Target, a DNA-deoxyinosine glycosylase from Helicobacter (possibly a single domain of it): MLLHPFAPSTIDRDSKVLILGSFPSVASREMGFYYAHPQNRFWKVLGALFDDEAIYLKSTKPSEEQYRQHITAQKAFLQSHSIVLWDIVQACEIQGSSDSSLKNIAFNDIFALLHISKICAIFLNGTKATTLFQQYCKNLAFPLKIQACLHYKILTPTQSLALKFTREIRIFSLPSTSPANAKYSLDSLIDSWCILLDFCG

Starting binder, a nanobody of 119 residues, numbered sequentially along the chain: QVKLQESGGGLVQPGGSLRLSCASSVPVSSLSFVGWYRQAPGKQRELVAGIFSSGGTIYADSVKGRFTISRDDAKNTVFLQMNSLTTEDTAVYYCNALILYTPLFEDYWGQGTQVTVSS

The predicted pose of the binder on its target:
Amino acid sequence: MLLHPFAPSTIDRDSKVLILGSFPSVASREMGFYYAHPQNRFWKVLGALFDDEAIYLKSTKPSEEQYRQHITAQKAFLQSHSIVLWDIVQACEIQGSSDSSLKNIAFNDIFALLHISKICAIFLNGTKATTLFQQYCKNLAFPLKIQACLHYKILTPTQSLALKFTREIRIFSLPSTSPANAKYSLDSLIDSWCILLDFCG
Amino acid sequence: QVKLQESGGGLVQPGGSLRLSCASSVPVSSLSFVGWYRQAPGKQRELVAGIFSSGGTIYADSVKGRFTISRDDAKNTVFLQMNSLTTEDTAVYYCNALILYTPLFEDYWGQGTQVTVSS
């Protein structure tokens, strides 16, 4: 059984946006921060959206020093834009980095994070994260339905009974930034992920 | 109803250490989240550190590397170890616990314990 090795990125009272994946890759677990695989496009997409070249790797064979430097910039970037990173899975059985091999899943306490924060938007990175988040919400008597739009999907409650947050929380499903998502080029990922800019301050 | 009892506050010199305790009337493993908040005079209450039922922890940037939250299920207690204290850490520290009554949360708060960092 593997445990999720990271806390959520730092939360303060101004945090507005939560981005959720399923479970960190082998590379991310080894480097100690989110989306560390050199071929994962997450940081390149965010770098393009926010015009920030310090947060993504320009080399396919980065040194350990280059990783550390980029992680420092990534942490500063997340705080400056009110973005929190976490994943849905707390503990699981997995073979390699395959999301399809996830078994015996325990979830992180996502609703507790929402309750203690001012997060008002959730962005689900990929289909597996979306399916897992729907299951998490269904397990808590909060089932969600999906509406597909041109560039993203919107998740909304299927019942009028909603969590008693003091604020509206918007939920989006975005195409995976993983290199395994061959359907999307970097440019089409940027087109889909630009909705993030409507919620980041 | 969850009752929380804080202890361990007091007066300490800069660079010193304190350990706060939050004893719970129910198993701490059944709480969705236990957090330490602080409120300095004239400031809003802020989250300092927290621990989820899953064991995951979060910290405010101002305390990372100096403070450690931990949970002792056998003692039904959550601890905040505070090292390298500065005058900026002077505040009333409150324990908060969340319990989930699907789909609603209930918040429970302790009475607070004063921490004063002064030479």

The site centres on a target helix bearing A112, L113, H115 and I116, with the acidic D109 just before it. To one side lie P8, I11, W86 and Q90, and to the other N139 to F142 and A162 to K164. The nanobody approaches the first flank with CDR2 and the second with CDR3. Every structure and effect described here is a model's prediction, plausible but never measured.

The first trial applies S54N+Y59L+D107R to the starting design. In CDR2, S54 rests on target Q90 and Y59 grazes target T10, while D107 in CDR3 hydrogen-bonds to target H115. For this variant, predicted affinity declines steeply. N54 still meets Q90, L59 has no lasting partner, and R107 bonds to the backbone of H115. Binder K64 loses its bond to T10 and binder F105 leaves A112, although binder L47 gains target I116. The charge reversal at 107 may be costly, but its effect is not isolated.

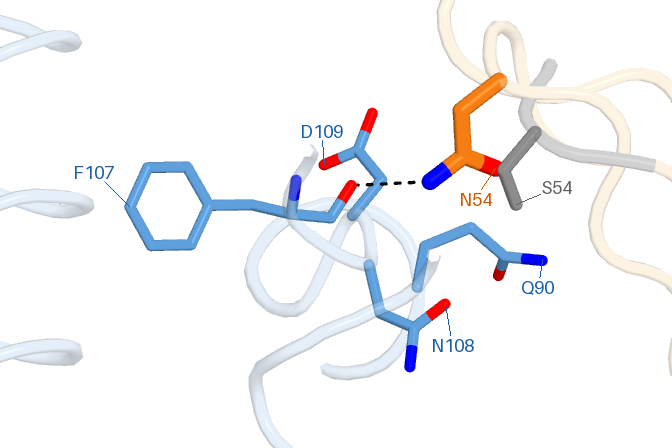
S54N near target Q90 and D109, with the old side chain gray, the new one orange and target residues blue. Throughout, dashed lines are the polar contacts of just the one model drawn; the text counts only contacts that most of the models share.

Next comes F33P+Y59N+L104I. F33 of CDR1 lies against target I116, Y59 brushes target T10, and L104 of CDR3 leans on target K164. Placed in the starting design, these substitutions shift predicted binding very unfavorably. The model finds no reliable way to dock the variant. Proline removes both an aromatic ring and a backbone NH, which makes it a plausible culprit among the three.

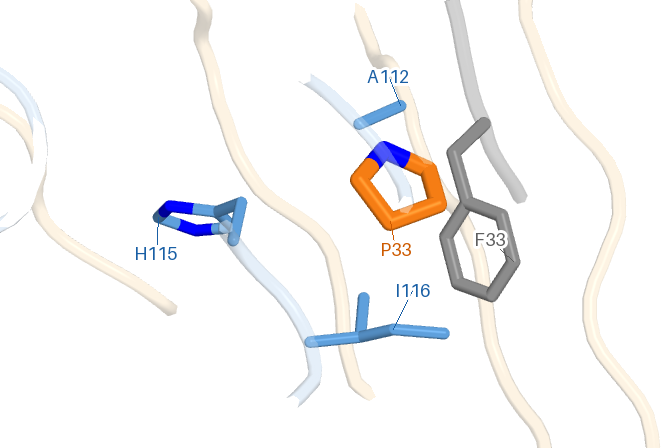
F33P beside target A112, H115 and I116.

The trial of S32N+S54G+T102R involves all three CDRs. S32 lightly touches target D109 and A112, S54 rests on target Q90, and T102 skims target L140 and A141. All told, the variant is predicted to bind more strongly, and it becomes the current lead. N32 hydrogen-bonds to D109, R102 bonds to the backbone of target N139, and G54 keeps only faint contacts. Binder L100 settles on L140, while binder F105 eases off target H115. The longer polar side chains apparently reach partners the short ones miss, though the credit belongs to the set.

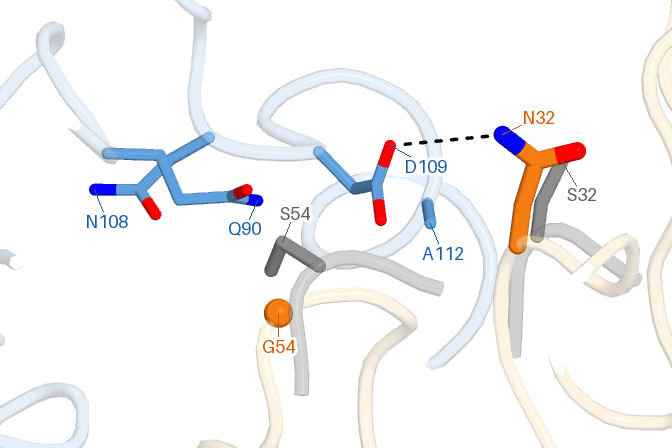
S54G and S32N with target Q90, N108, D109 and A112.

F33P+I58L+D107N alters the residues that cover target I116 (F33), fit against target P8 and I11 (I58), and bond to target H115 (D107). What happens to predicted binding is that it falls far below the current lead's. No convincing pose emerges. Proline at 33 again accompanies a collapse, but so do a reshaped side chain at 58 and a lost charge at 107.

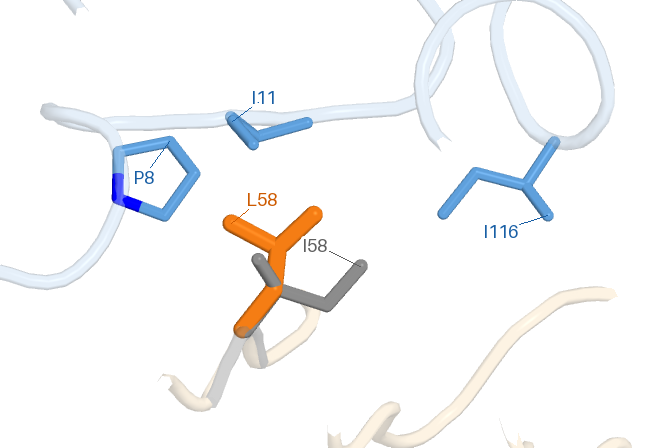
I58L, laid onto the earlier design's pose, near target P8, I11 and I116.

F33M+G54R+I58F revisits the contacts of F33 with target I116 and of I58 with target P8 and I11, along with G54, which grazes target Q90 and D109. Given these substitutions, the model expects greatly diminished binding. It cannot place the variant with confidence. Positions 33 and 58 both stay hydrophobic, so either shape matters there or the large arginine is unwelcome at 54.

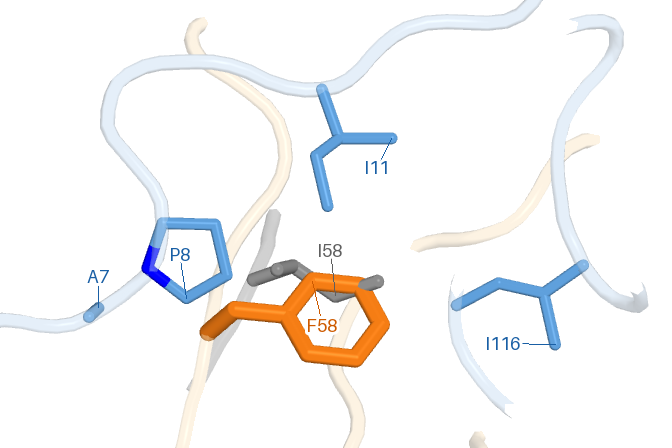
I58F among target A7, P8, I11 and I116.

G54L changes only that glycine at the edge of target Q90 and D109. The variant gives a loss of predicted affinity. L54 packs against Q90 and binder F105 regains target H115, so the contacts alone do not explain the decline. The CDR2 turn may favor a backbone shape that glycine adopts easily, or leucine may suit these polar surroundings poorly.

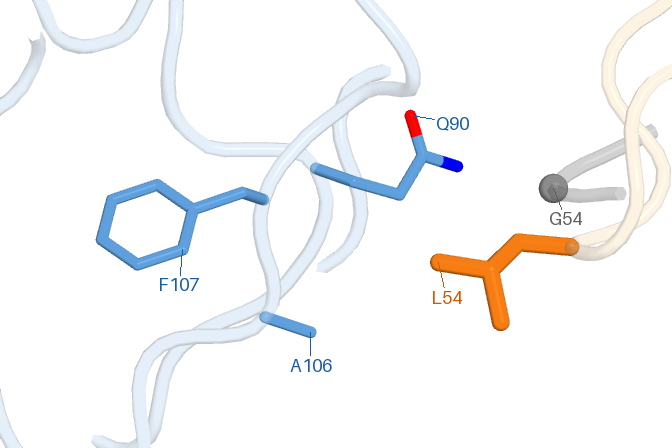
G54L next to target Q90, A106 and F107.

G56S replaces another CDR2 glycine, one in slight contact with target A7. For the G56S variant, predicted affinity improves, and it takes over as the current lead. S56 lightly touches target F6, A7, P8 and W86, without a steady hydrogen bond to any of them. A small side chain may fill spare room here or stiffen the loop.

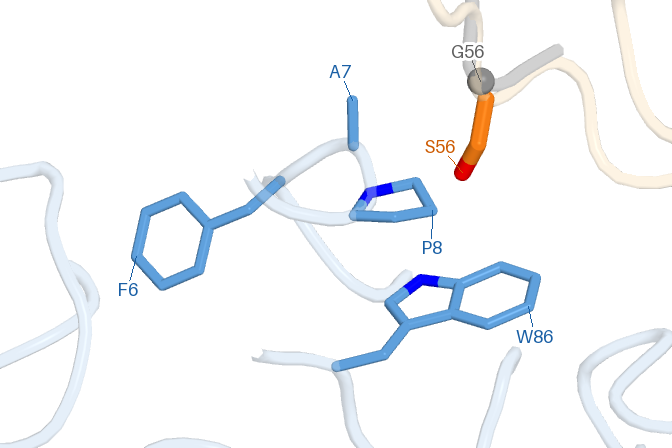
G56S with target F6, A7, P8 and W86.

F52G removes the CDR2 ring that lies against target W86, A112 and L113. Placed in the current lead, it shifts predicted binding sharply for the worse. The model no longer settles on a pose. As the only change, it marks F52 as a likely anchor, whose ring covers a hydrophobic patch that glycine would leave bare.

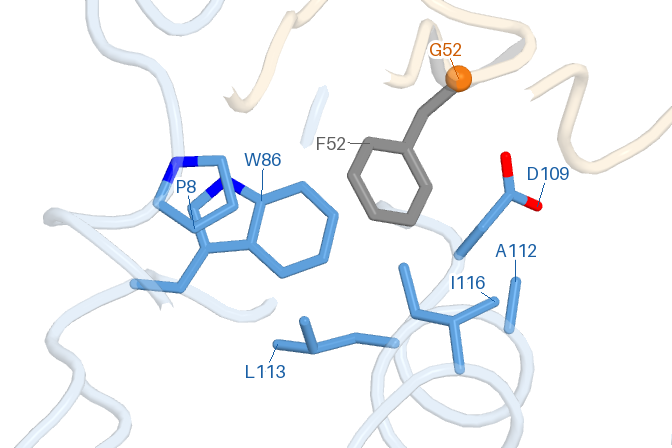
F52G, laid onto the earlier design's pose, facing target W86, A112 and L113.

G54D introduces an acid where glycine skirts target Q90 and D109. All told, the variant is expected to bind far more weakly. It has no dependable docked structure. Leucine already suggests a cost to replacing this glycine, and repulsion from D109 could explain why aspartate costs more.

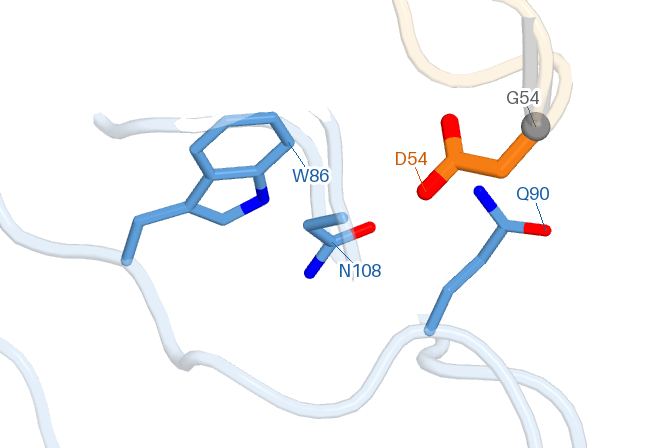
G54D, laid onto the earlier design's pose, near target W86, Q90 and N108.

F105L concerns a CDR3 ring that now only brushes target H115 and K164. What happens to predicted binding is that it goes up, making this variant the current lead. L105 packs against target H115 and L163, and its backbone hydrogen-bonds to that of target A162. Binder D107 gains a salt bridge to K164, while binder N32 packs on target D109 and binder S53 bonds to target Q90. The smaller, branched side chain probably lets the loop sit closer.

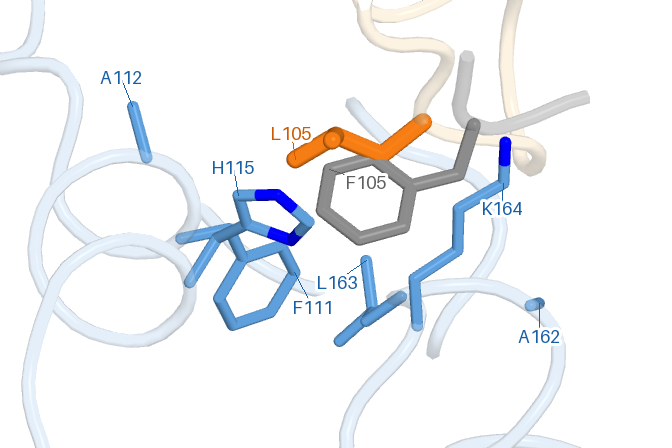
F105L amid target H115, A162, L163 and K164.

Y101R swaps a CDR3 tyrosine that has no lasting contact with the target. Given Y101R, the model expects essentially unaltered binding, and the current lead is kept. R101 finds no partner either. Binder S56 gains packing on target A7 and binder E106 loses a salt bridge to target K164, with little net effect.

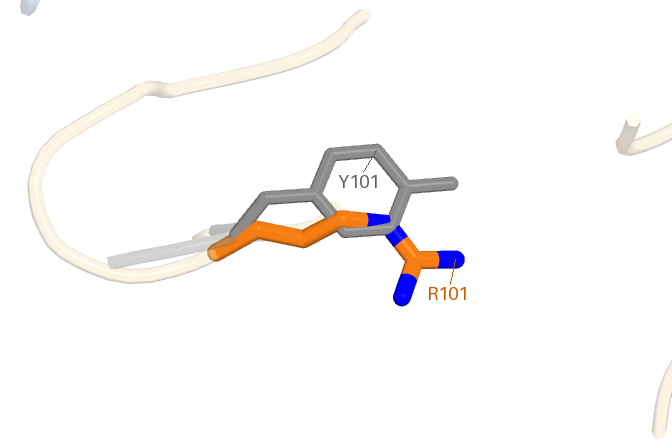
Y101R, with no target residue close enough to be drawn.

L31F enlarges a CDR1 residue that likewise stands clear of the target. The variant is near parity in predicted affinity and is not carried forward. F31 makes no steady contact, so its extra hydrophobic surface presumably has nothing to cover.

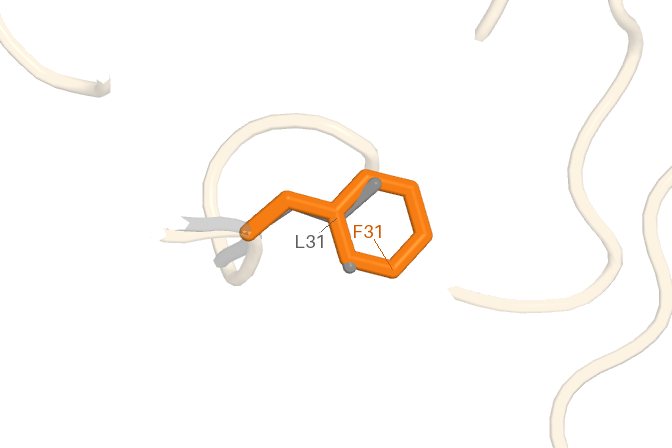
L31F, with no target residue near enough to show.

In F33I+S56V+R102N, the outgoing F33 covers target I116, S56 skims the patch around target A7, and R102 bonds to the backbone of target N139 and lies along L140. For this variant, predicted affinity drops a long way. I33 touches A112 and I116, and V56 packs on A7, but N102 hardly reaches the target. Binder F52 loses target P8, and binder S53 loses its bond to Q90 and its backbone bond to D109. The branched newcomers may nudge CDR2 out of position, though none is tested alone.

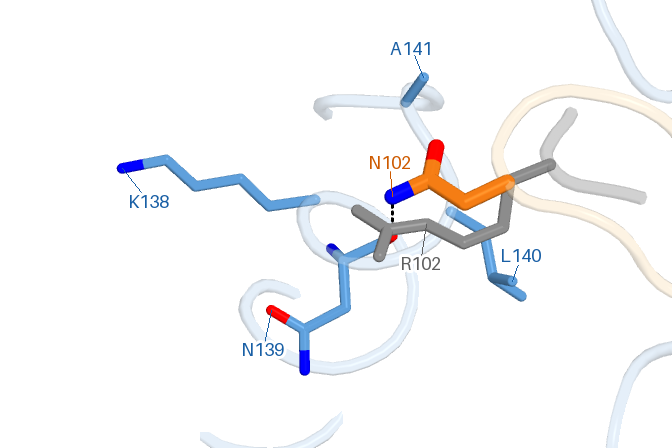
R102N opposite target K138, N139, L140 and A141.

S53Y replaces a CDR2 serine that hydrogen-bonds to target Q90 and D109, with a further backbone bond to D109. Placed in the current lead, it moves predicted binding strongly in the unfavorable direction. Y53 merely grazes D109, and binder F52 slips off target P8. Tyrosine keeps a hydroxyl but probably holds it much too far out for this compact network.

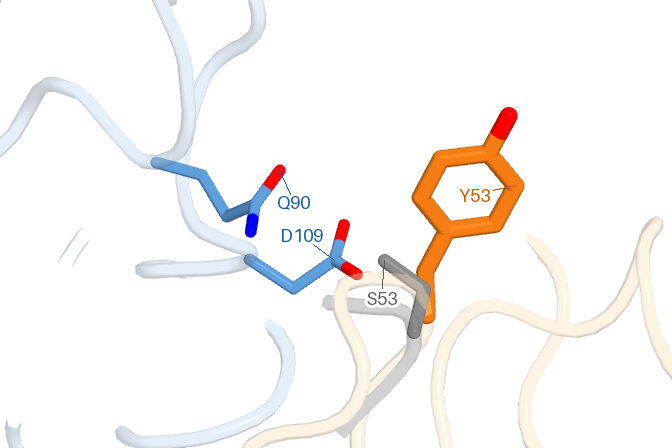
S53Y beside target Q90 and D109.

P103A opens the CDR3 proline ring that rests on target F142. All told, the variant is predicted to bind about as before, so proline stays. A103 forms a backbone-to-backbone hydrogen bond with target L140, while binder R102 loses N139 and L140, and binder E106 loses K164. The loop tip seems able to trade one set of contacts for another.

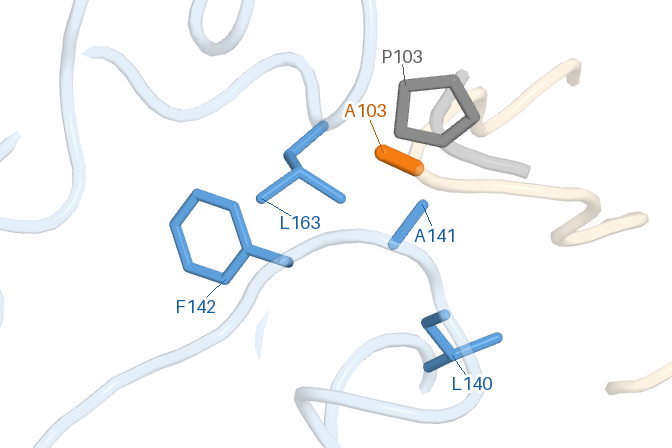
P103A near target L140, A141, F142 and L163.

R102K exchanges the arginine that engages target L140 and the backbone of N139 for another long, basic residue. Predicted binding stays roughly put, and the current lead keeps arginine. K102 retains the packing on L140 but not the hydrogen bond, which suggests that this bond contributes little.

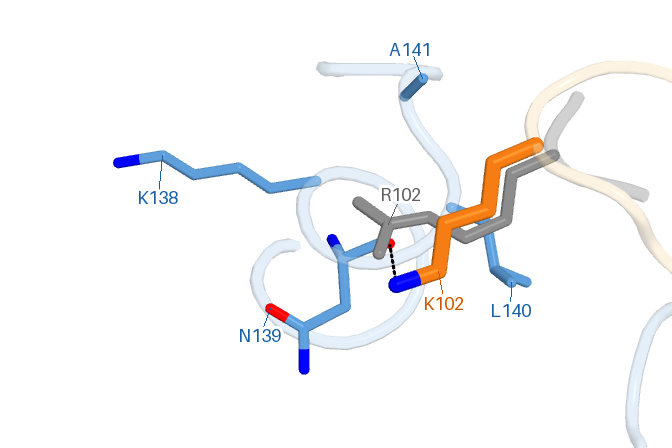
R102K along target K138, N139, L140 and A141.

I58R+P103G+L104R replaces three nonpolar contacts: I58 with target P8 and I11, P103 with target F142, and L104 with target A162. Given this set, the model expects much diminished binding. The nanobody docks differently, with R58 forming a salt bridge to target D12, and both R104 and the G103 backbone engaging target D109. These polar pairings apparently fail to repay the lost hydrophobic fit.

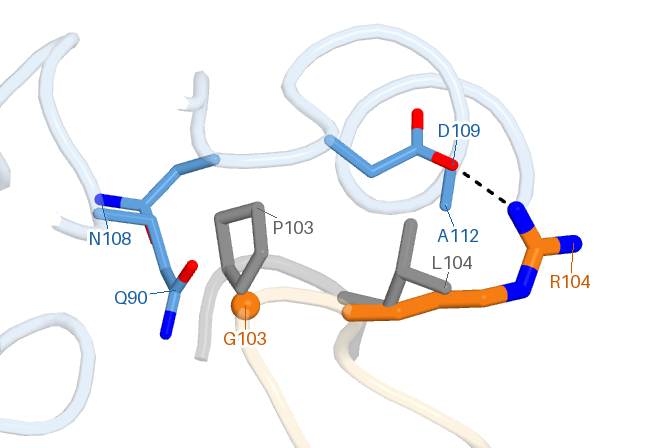
P103G and L104R, with the old binder laid onto the new pose, near target Q90, N108, D109 and A112.

The best design overall carries S32N+S54G+G56S+T102R+F105L. Its modelled interface is confident, and it is predicted to bind far better than the start.

Final sequence: QVKLQESGGGLVQPGGSLRLSCASSVPVSSLNFVGWYRQAPGKQRELVAGIFSGGSTIYADSVKGRFTISRDDAKNTVFLQMNSLTTEDTAVYYCNALILYRPLLEDYWGQGTQVTVSS

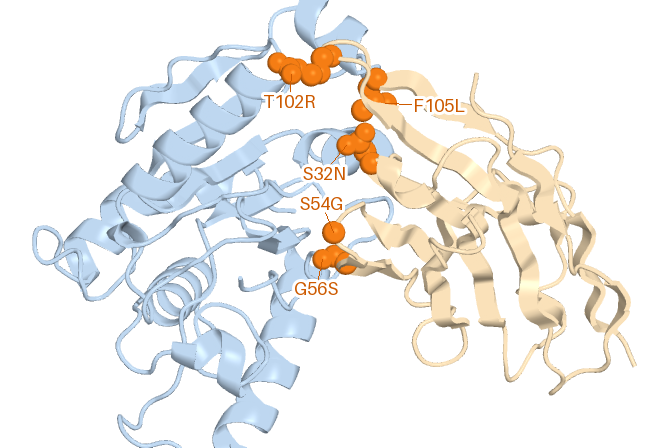
The final complex, with the target pale blue, the binder pale orange and side chains that differ from the start as orange spheres.

For this target, the predictions favor a hydrophobic centre with closely fitted polar edges. Binder F52 covers target W86, A112 and L113, and a small polar S53 bonds to target Q90 and D109, with binder N32 also engaging D109. Glycine is preferred at binder position 54, and serine over glycine at 56. Binder F33 on target I116 and I58 on target P8 and I11 are best kept, although the evidence comes only from combined substitutions.

In CDR3, the predictions favor leucine at 105 against target H115 and L163, in a loop whose L98, L100 and L104 add packing and whose E106 and D107 pair with target K164. Position 102 accepts arginine or lysine, 103 accepts proline or alanine, and the changes tried at 31 and 101 matter little. The changes to avoid are loss of the ring at 52, bulk at 53 or 54, an acid at 54 near target D109, and probably charged residues in place of the nonpolar contacts.